# Substitutions in a nanobody against an ArsR/SmtB family metalloregulator

The starting design is a 120-residue nanobody modelled against helices and neighbouring loops of an ArsR/SmtB family metalloregulatory transcription factor from Gammaproteobacteria. All structures and outcomes here are computed, not measured, and real binding may differ.

Target: MSPLTFYKSLADETRLLSLLLIATEQELCVCELMQALDESQPKISRHLAQLRKAGLLQDRRQGQWVFYRISQSLPQWMQQVLLDSLHNSQTYIAHSQQRLAQMGDRPTRNGKCC

Starting nanobody: QVQLVESGGGLVQAGGSLRLSCAASGSSSEIYRMGWYRQAPGKQRELVAAIYSSGITLYGDFVKGRFTISRGNAKNTVYLQMNSLSVEDTAVYYCAARDDGSSVFRKDYWGQGTQVTVSS

Structure prediction before any mutation:
């Protein structure tokens, strides 16, 4: 993945918030991100697919659910850019974190999604 | 490496209260999230309460306002005030922490657990 592709992937609020929230929570599914970002499933799914195709996310399947995590193949310097971003973005993601927290934690969240 | 020490468990009558505490030591980085999970025999471990470094709190649905998580004056110390306890609250309570550390792949740390037993 080129540096340009990496920075272009970050240059969108839905993708950036999704990446930061996934890093914070270790792993999230589409339904959790829909609630956290207050966005539609088609929009969230499209952006997650772009991040996976670019190599920033990897997925796993469990039953009918798909879970996304930060790709372990991401170069170390790109991981560091995400980590520094996360450390300096607490206010930026706070509203989304609060919305996510209103869903509870797993397995209780699994009663509504994933 | 982070080490977690829980205290405050024990035997209490239904309707009673307990206060759990957890202190984290050995970390060179800040602790991003601290809290408690519980596990009763034959059941899955479930979230009781957590507090993020931002101050956001999170509670399991079964808590229903009976428990309160708070930070202590000491760095990386949290408390769980448990009120209106019932027999269903009997479990091993584990302190858990997620470091804010040196990696975007954050690690979770677990204490050894403290037994809470609620008698009817």
């Amino acid at each position: 993945m080129s540096p340009l592709t990496f920075y272009k992937s970050l240059a969108d609020e839905t993708r950036l918030l999704s990446l930061l929230l996934i890093a914070t929570e270790q792993e999230l599914c589409v339904c959790e991100l829909m609630q956290a970002l207050d966005e539609s499933q088609p929009k969230i799914s499209r952006h997650l697919a772009q991040l996976r195709k670019a190599g920033l996310l990897q997925d796993r399947r469990q039953g009918q659910w798909v879970f996304y995590r930060i790709s372990q193949s991401l170069p170390q310097w790109m991981q560091q850019v995400l980590l520094d971003s996360l450390h300096n973005s607490q206010t930026y993601i706070a509203h989304s974190q609060q919305r996510l927290a209103q869903m509870g934690d797993r397995p209780t969240r699994n009663g509504k999604c994933c | 490496q982070v080490q977690l020490v829980e205290s405050g468990g024990g035997l209490v009558q239904a309707g009673g209260s307990l206060r759990l505490s957890c202190a984290a030591s050995g970390s060179s980085s800040e602790i991003y999230r601290m809290g408690w999970y519980r596990q009763a025999p034959g059941k899955q471990r479930e979230l009781v309460a957590a507090i993020y470094s931002s101050g956001i709190t999170l509670y399991g649905d079964f808590v229903k306002g009976r428990f309160t998580i708070s930070r202590g004056n000491a760095k990386n110390t949290v408390y769980l005030q448990m009120n209106s306890l019932s027999v269903e609250d009997t479990a091993v309570y584990y302190c858990a922490a997620r470091d804010d550390g040196s990696s975007v792949f954050r690690k979770d740390y677990w204490g050894q657990g403290t037994q809470v037993t609620v008698s009817s």

Numbering is sequential along each chain and follows no antibody scheme. In CDR1, Y32 rests on target T24, and R33 forms a salt bridge with target D105, which framework Y37 and L47 also touch. In CDR2, Y52 hydrogen-bonds to target E25, while L58 lies against target A101 and G104. CDR3 reaches target Q26 through R98, R106 and D108, and places V104 and F105 against target I70 and Q79. Each variant is made from, and compared with, the best design so far, called the incumbent.

## L58R

L58R gives a predicted loss. Leucine lay against target A101 and G104, whereas the arginine variant cannot be placed reliably. A long, charged side chain may be ill suited to these small residues.

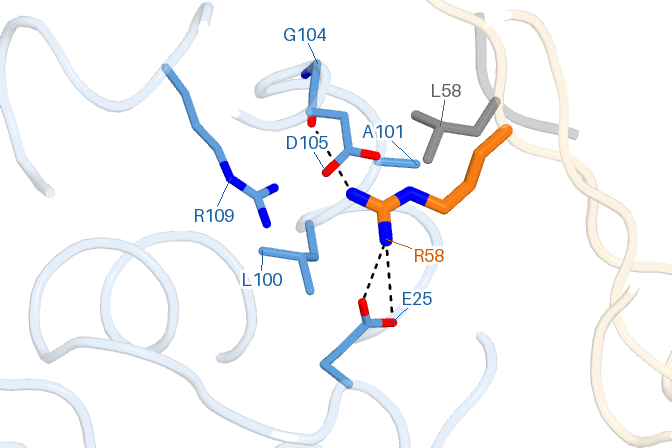
L58R near target E25, A101, G104 and D105, with the old side chain gray, the new one orange and target residues blue. In every panel, a dashed line is a polar contact in that particular model; only those that persist from model to model count as bonds in the text.

## D100S

D100S brings a predicted gain and is carried forward. Serine keeps the backbone hydrogen bond to target H87 and adds another, suggesting that a small hydroxyl suits this histidine better than a carboxylate does. Binder E30 also settles against H87, although some CDR3 contacts with target Q26 and I70 lapse.

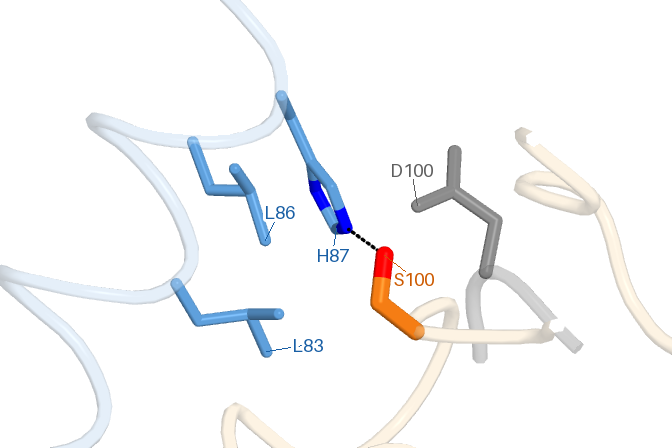
D100S beside target L83, L86 and H87.

## E30S, Y52F and F105W

Together, E30S, Y52F and F105W cause a large predicted loss. No dependable binding mode emerges. Phenylalanine lacks the hydroxyl that Y52 can offer target E25, a plausible cause, but the residues facing target H87 and I70 change too.

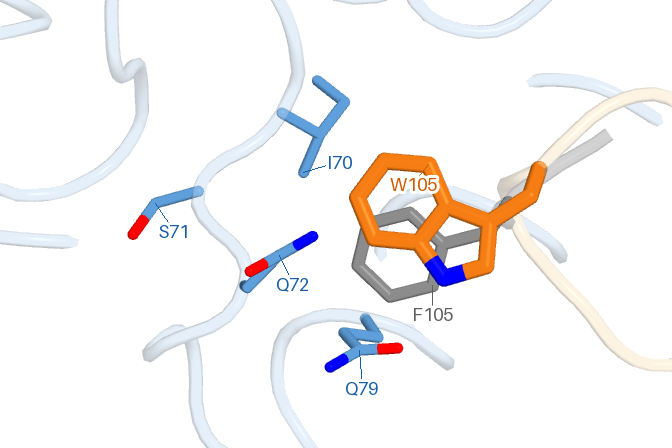
F105W beside target I70, S71, Q72 and Q79.

## Y52L and S53G

A large predicted loss follows Y52L with S53G, and the nanobody's placement becomes uncertain. Leucine cannot reproduce the tyrosine's hydrogen bond to target E25. Binder S53 only grazed target Q90, but glycine could loosen CDR2.

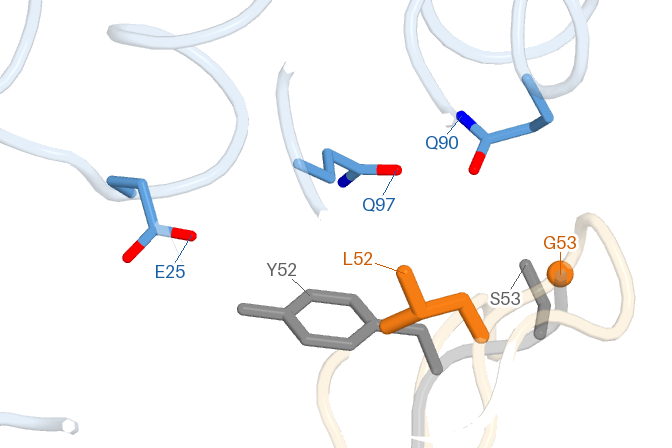
Y52L and S53G near target E25, Q90 and Q97.

## Y32L and F105W

Y32L with F105W yields a predicted gain, making this variant the incumbent. Leucine gives up a hydrogen bond to the backbone of target T24 but lies against both T24 and L86. Tryptophan stays against target Q72 and Q79 and hydrogen-bonds to the I70 backbone, which phenylalanine's ring cannot do. Either the nonpolar contact or the new bond could be responsible.

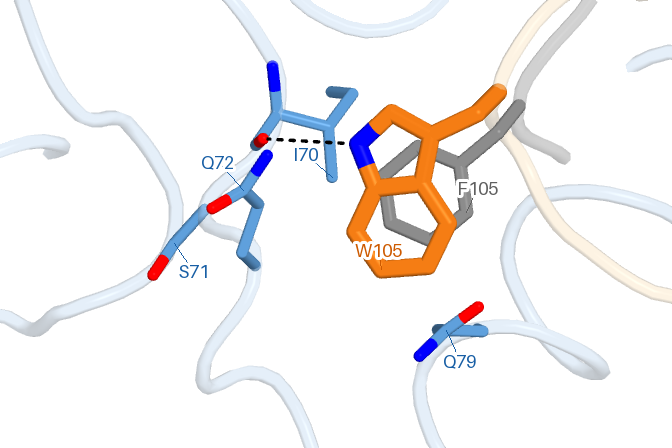
F105W among target I70, S71, Q72 and Q79.

## E30R, L58Y and V104I

The combination of E30R, L58Y and V104I produces a predicted loss. Arginine still touches target H87, tyrosine keeps target A101 while trading D105 for G104, and isoleucine adds target A23 to a largely nonpolar patch. These contacts do not explain the result.

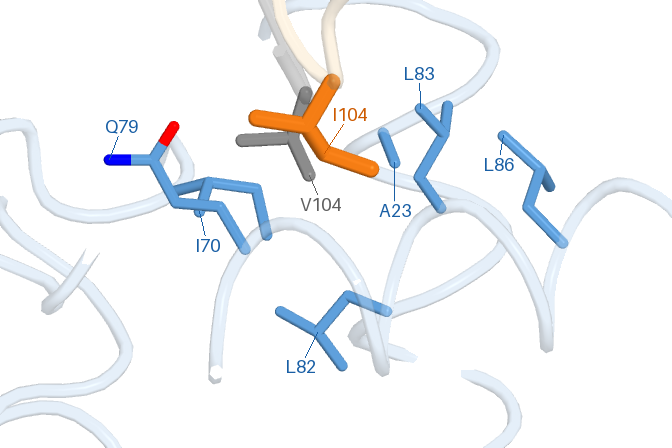
V104I among target A23, I70, Q79, L82, L83 and L86.

## S54N and W105Y

Pairing S54N with W105Y leads to a predicted loss. Asparagine adds a hydrogen bond to the backbone of target Q90, and tyrosine bonds to the target backbone from I70 to Q72. Packing is lost, however, between binder position 105 and target Q79, binder S53 and target Q90, and binder L58 and target D105, which may outweigh the new bonds.

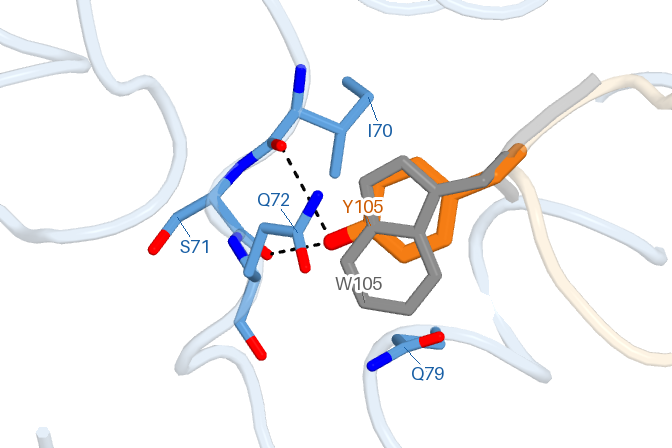
W105Y beside target I70, S71, Q72 and Q79.

## Y52I and R98T

With Y52I and R98T, the predicted loss is large and the complex is poorly defined. Both original residues engaged target T24 and E25. The shorter replacements probably deprive that glutamate of a hydrogen bond and a salt bridge at once.

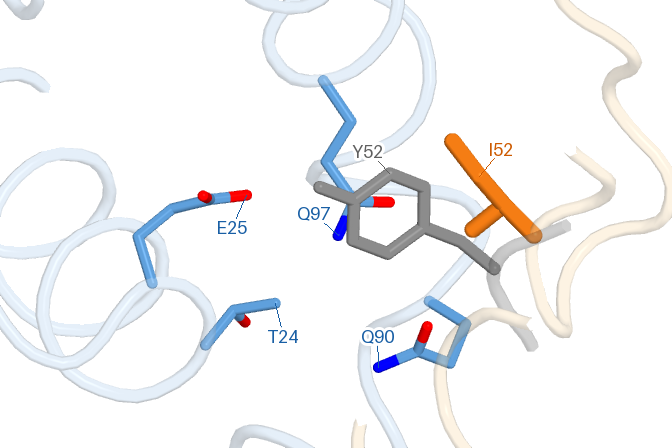
Y52I near target T24, E25, Q90 and Q97.

## R33Y and Y52L

R33Y and Y52L incur a large predicted loss, with no trustworthy placement. They remove the positive charge paired with target D105 and the hydrogen-bond donor facing target E25, so both acidic sites may suffer.

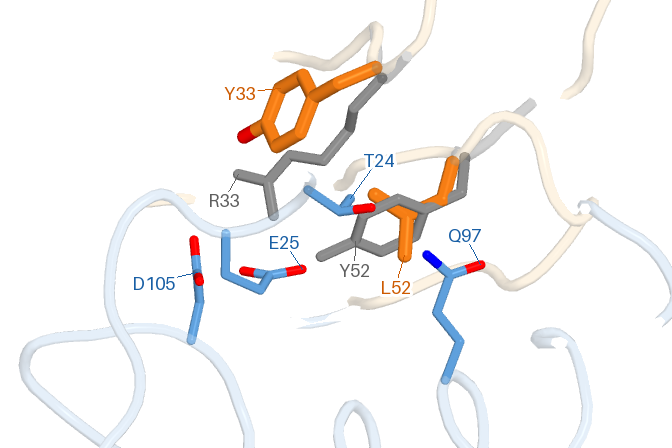
R33Y and Y52L laid onto the earlier design's pose, near target T24, E25, Q97 and D105.

## R33N, I56Y and V104K

The variant carrying R33N, I56Y and V104K shows a large predicted loss, and its orientation is unresolved. Any of them could contribute: asparagine cannot form the salt bridge to target D105, tyrosine adds bulk against target A94 and Q98, and lysine brings charge toward target L82 and L83.

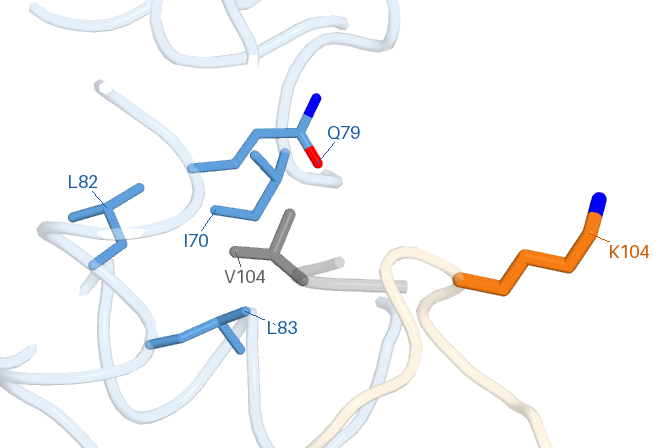
V104K laid onto the earlier design's pose, near target I70, Q79, L82 and L83.

## R33K and S53F

A predicted loss accompanies R33K and S53F. Lysine preserves the salt bridge to target D105 and adds one to E25. Phenylalanine touches target Q90 without serine's hydrogen bond, and binder S54 loses its contact there, so the cost may lie in CDR2.

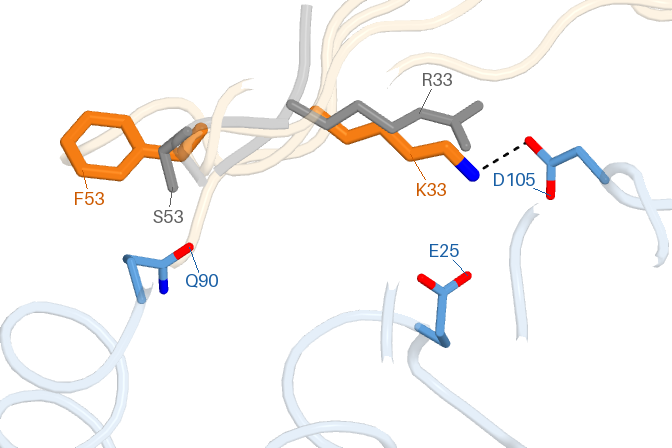
R33K and S53F with target E25, Q90 and D105.

## Y52L and S103T

Y52L with S103T results in a large predicted loss and no convincing complex. Binder S103 only brushed target Q79 and L83, whereas Y52 engaged target T24, E25 and Q97, making removal of the tyrosine the likelier cause.

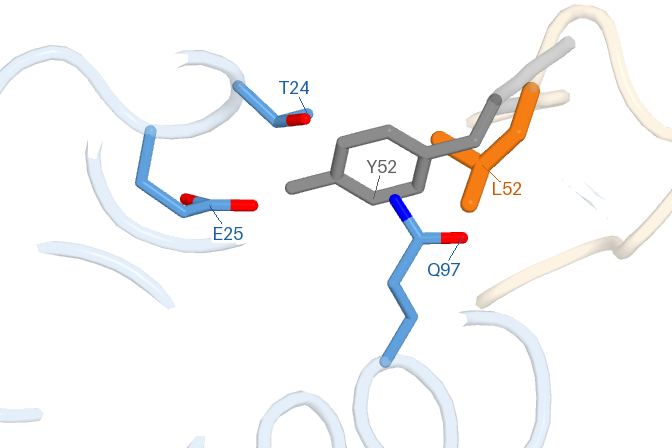
Y52L beside target T24, E25 and Q97.

## S53Y and L58Y

Introducing S53Y and L58Y gives a large predicted loss. Binder Y58 gains a hydrogen bond to target D105, but Y53 forfeits serine's bond to target Q90. Binder S54 also stops packing against Q90, and R106 loses its bond to the target E25 backbone. As with S53F, a ring may be too bulky here, though its effect is not isolated.

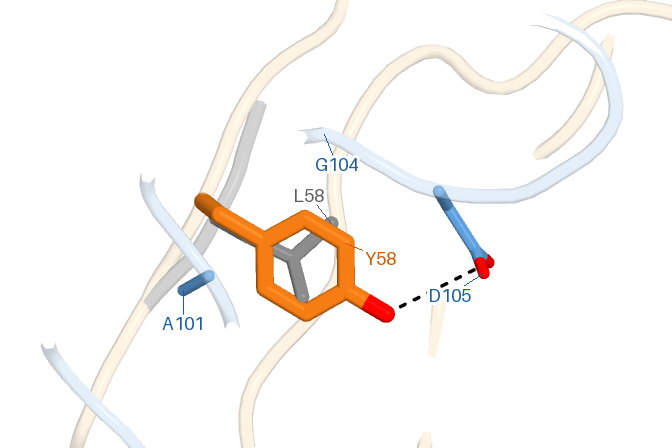
L58Y beside target A101, G104 and D105.

## Y52N and S54E

For Y52N with S54E, the outcome is a large predicted loss, without a reliable arrangement of the chains. Asparagine is polar but probably too short to replace tyrosine at target E25. Glutamate adds length and charge where serine fitted against target Q90 and Q97.

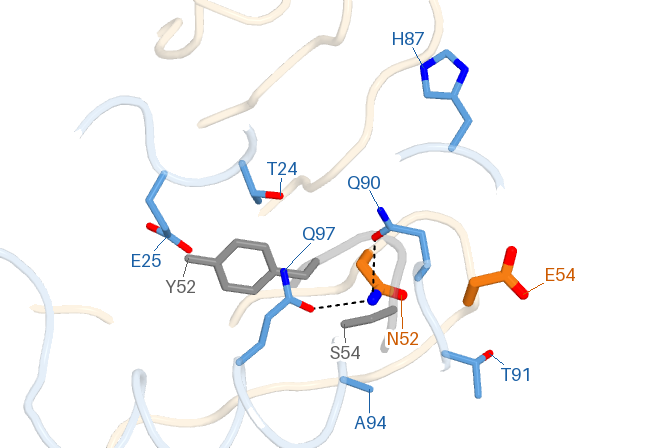
Y52N and S54E near target T24, E25, Q90, A94 and Q97.

## S102T, S103T and R106A

S102T, S103T and R106A deliver a large predicted gain, and all are carried forward. Like the serines before them, the threonines only skim target L83. Alanine gives up arginine's bond to the target E25 backbone, while its own backbone bonds to target Q26. Binder R98 also gains packing and a hydrogen bond with Q26. Removing a long cationic neighbour may let R98 settle, although the threonines could also shape the loop.

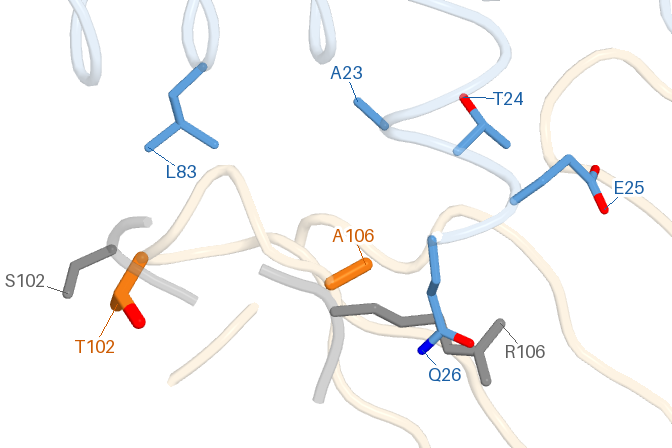
R106A and S102T with target A23, T24, E25, Q26 and L83.

## V104Y and W105M

V104Y and W105M amount to a predicted loss. Tyrosine reaches the backbone of target S71 and Q72 but leaves target L82. Methionine makes only glancing contact where tryptophan covered target I70 to Q72 and Q79, suggesting that the new bonds cannot compensate for the missing indole.

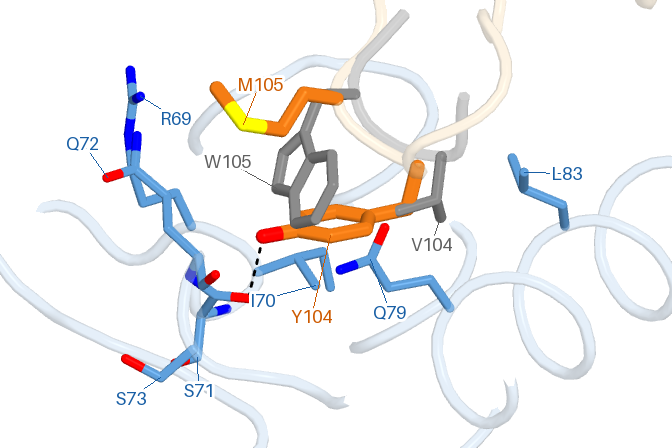
V104Y and W105M near target R69, I70, S71, Q72, Q79 and L83.

## L32Y, S100D and W105F

Restoring starting residues through L32Y, S100D and W105F causes a large predicted loss. Tyrosine moves from target T24 toward H87 and Q90, aspartate holds no lasting contact, and phenylalanine loses the bond to the target I70 backbone. Binder R98 also loses hydrogen bonds to target T24 and Q26. The result supports the earlier substitutions as a group.

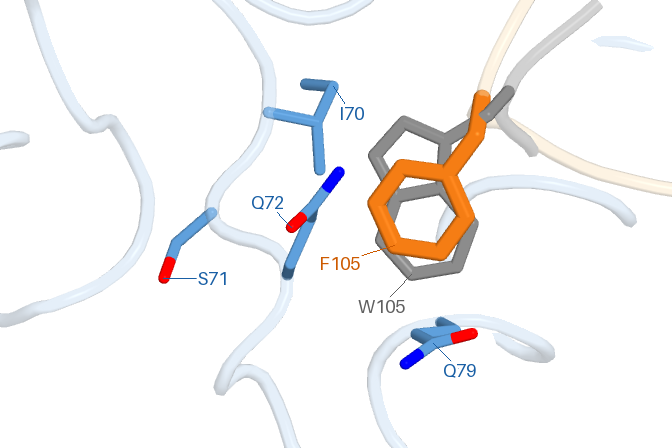
W105F beside target I70, S71, Q72 and Q79.

## S54N and W105Y

On the present incumbent, S54N and W105Y leave the prediction essentially unchanged and are not kept. Asparagine again bonds to target Q90 and Q97. Tyrosine bonds to the target S71 backbone and this time retains contact with Q79, which may explain why the same pair is now tolerated.

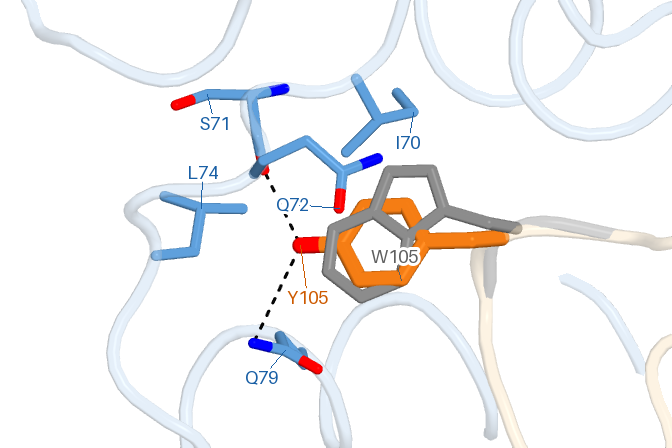
W105Y among target I70, S71, Q72, L74 and Q79.

## The final design

The best design carries Y32L, D100S, S102T, S103T, F105W and R106A. It shows a large predicted gain over the start, with a confidently modelled interface.

Final nanobody: QVQLVESGGGLVQAGGSLRLSCAASGSSSEILRMGWYRQAPGKQRELVAAIYSSGITLYGDFVKGRFTISRGNAKNTVYLQMNSLSVEDTAVYYCAARDSGTTVWAKDYWGQGTQVTVSS

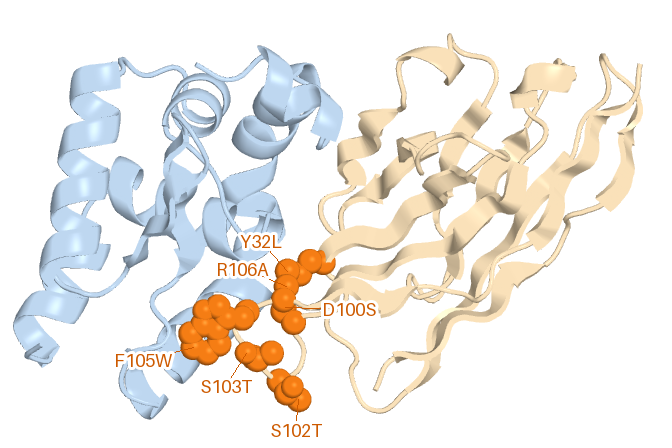
The final complex, with the target pale blue, the binder pale orange and side chains that differ from the start as orange spheres.

## What the target wants from a binder

The predictions favor polar partners for the target's acidic residues: binder Y52 and R98 at E25, and binder R33 and Y37 at D105. Every variant that replaces Y52 loses a reliable placement, although each also carries other substitutions. Small hydroxyl side chains appear to suit the helical surface, with binder S100 at target H87 and binder S53 at target Q90.

Compact nonpolar residues are favored at binder positions 32 and 104, against target L82, L83 and L86. Position 105 appears to prefer an aromatic ring that can donate a hydrogen bond to the target backbone, meaning tryptophan or, in some contexts, tyrosine. Alanine at 106, together with threonines at 102 and 103, accompanies closer engagement of target Q26.

The predictions argue against removing Y52, removing the positive charge at binder positions 33 or 98, placing rings at 53, or enlarging L58 or V104. Most of these cautions rest on combined substitutions and remain inferences.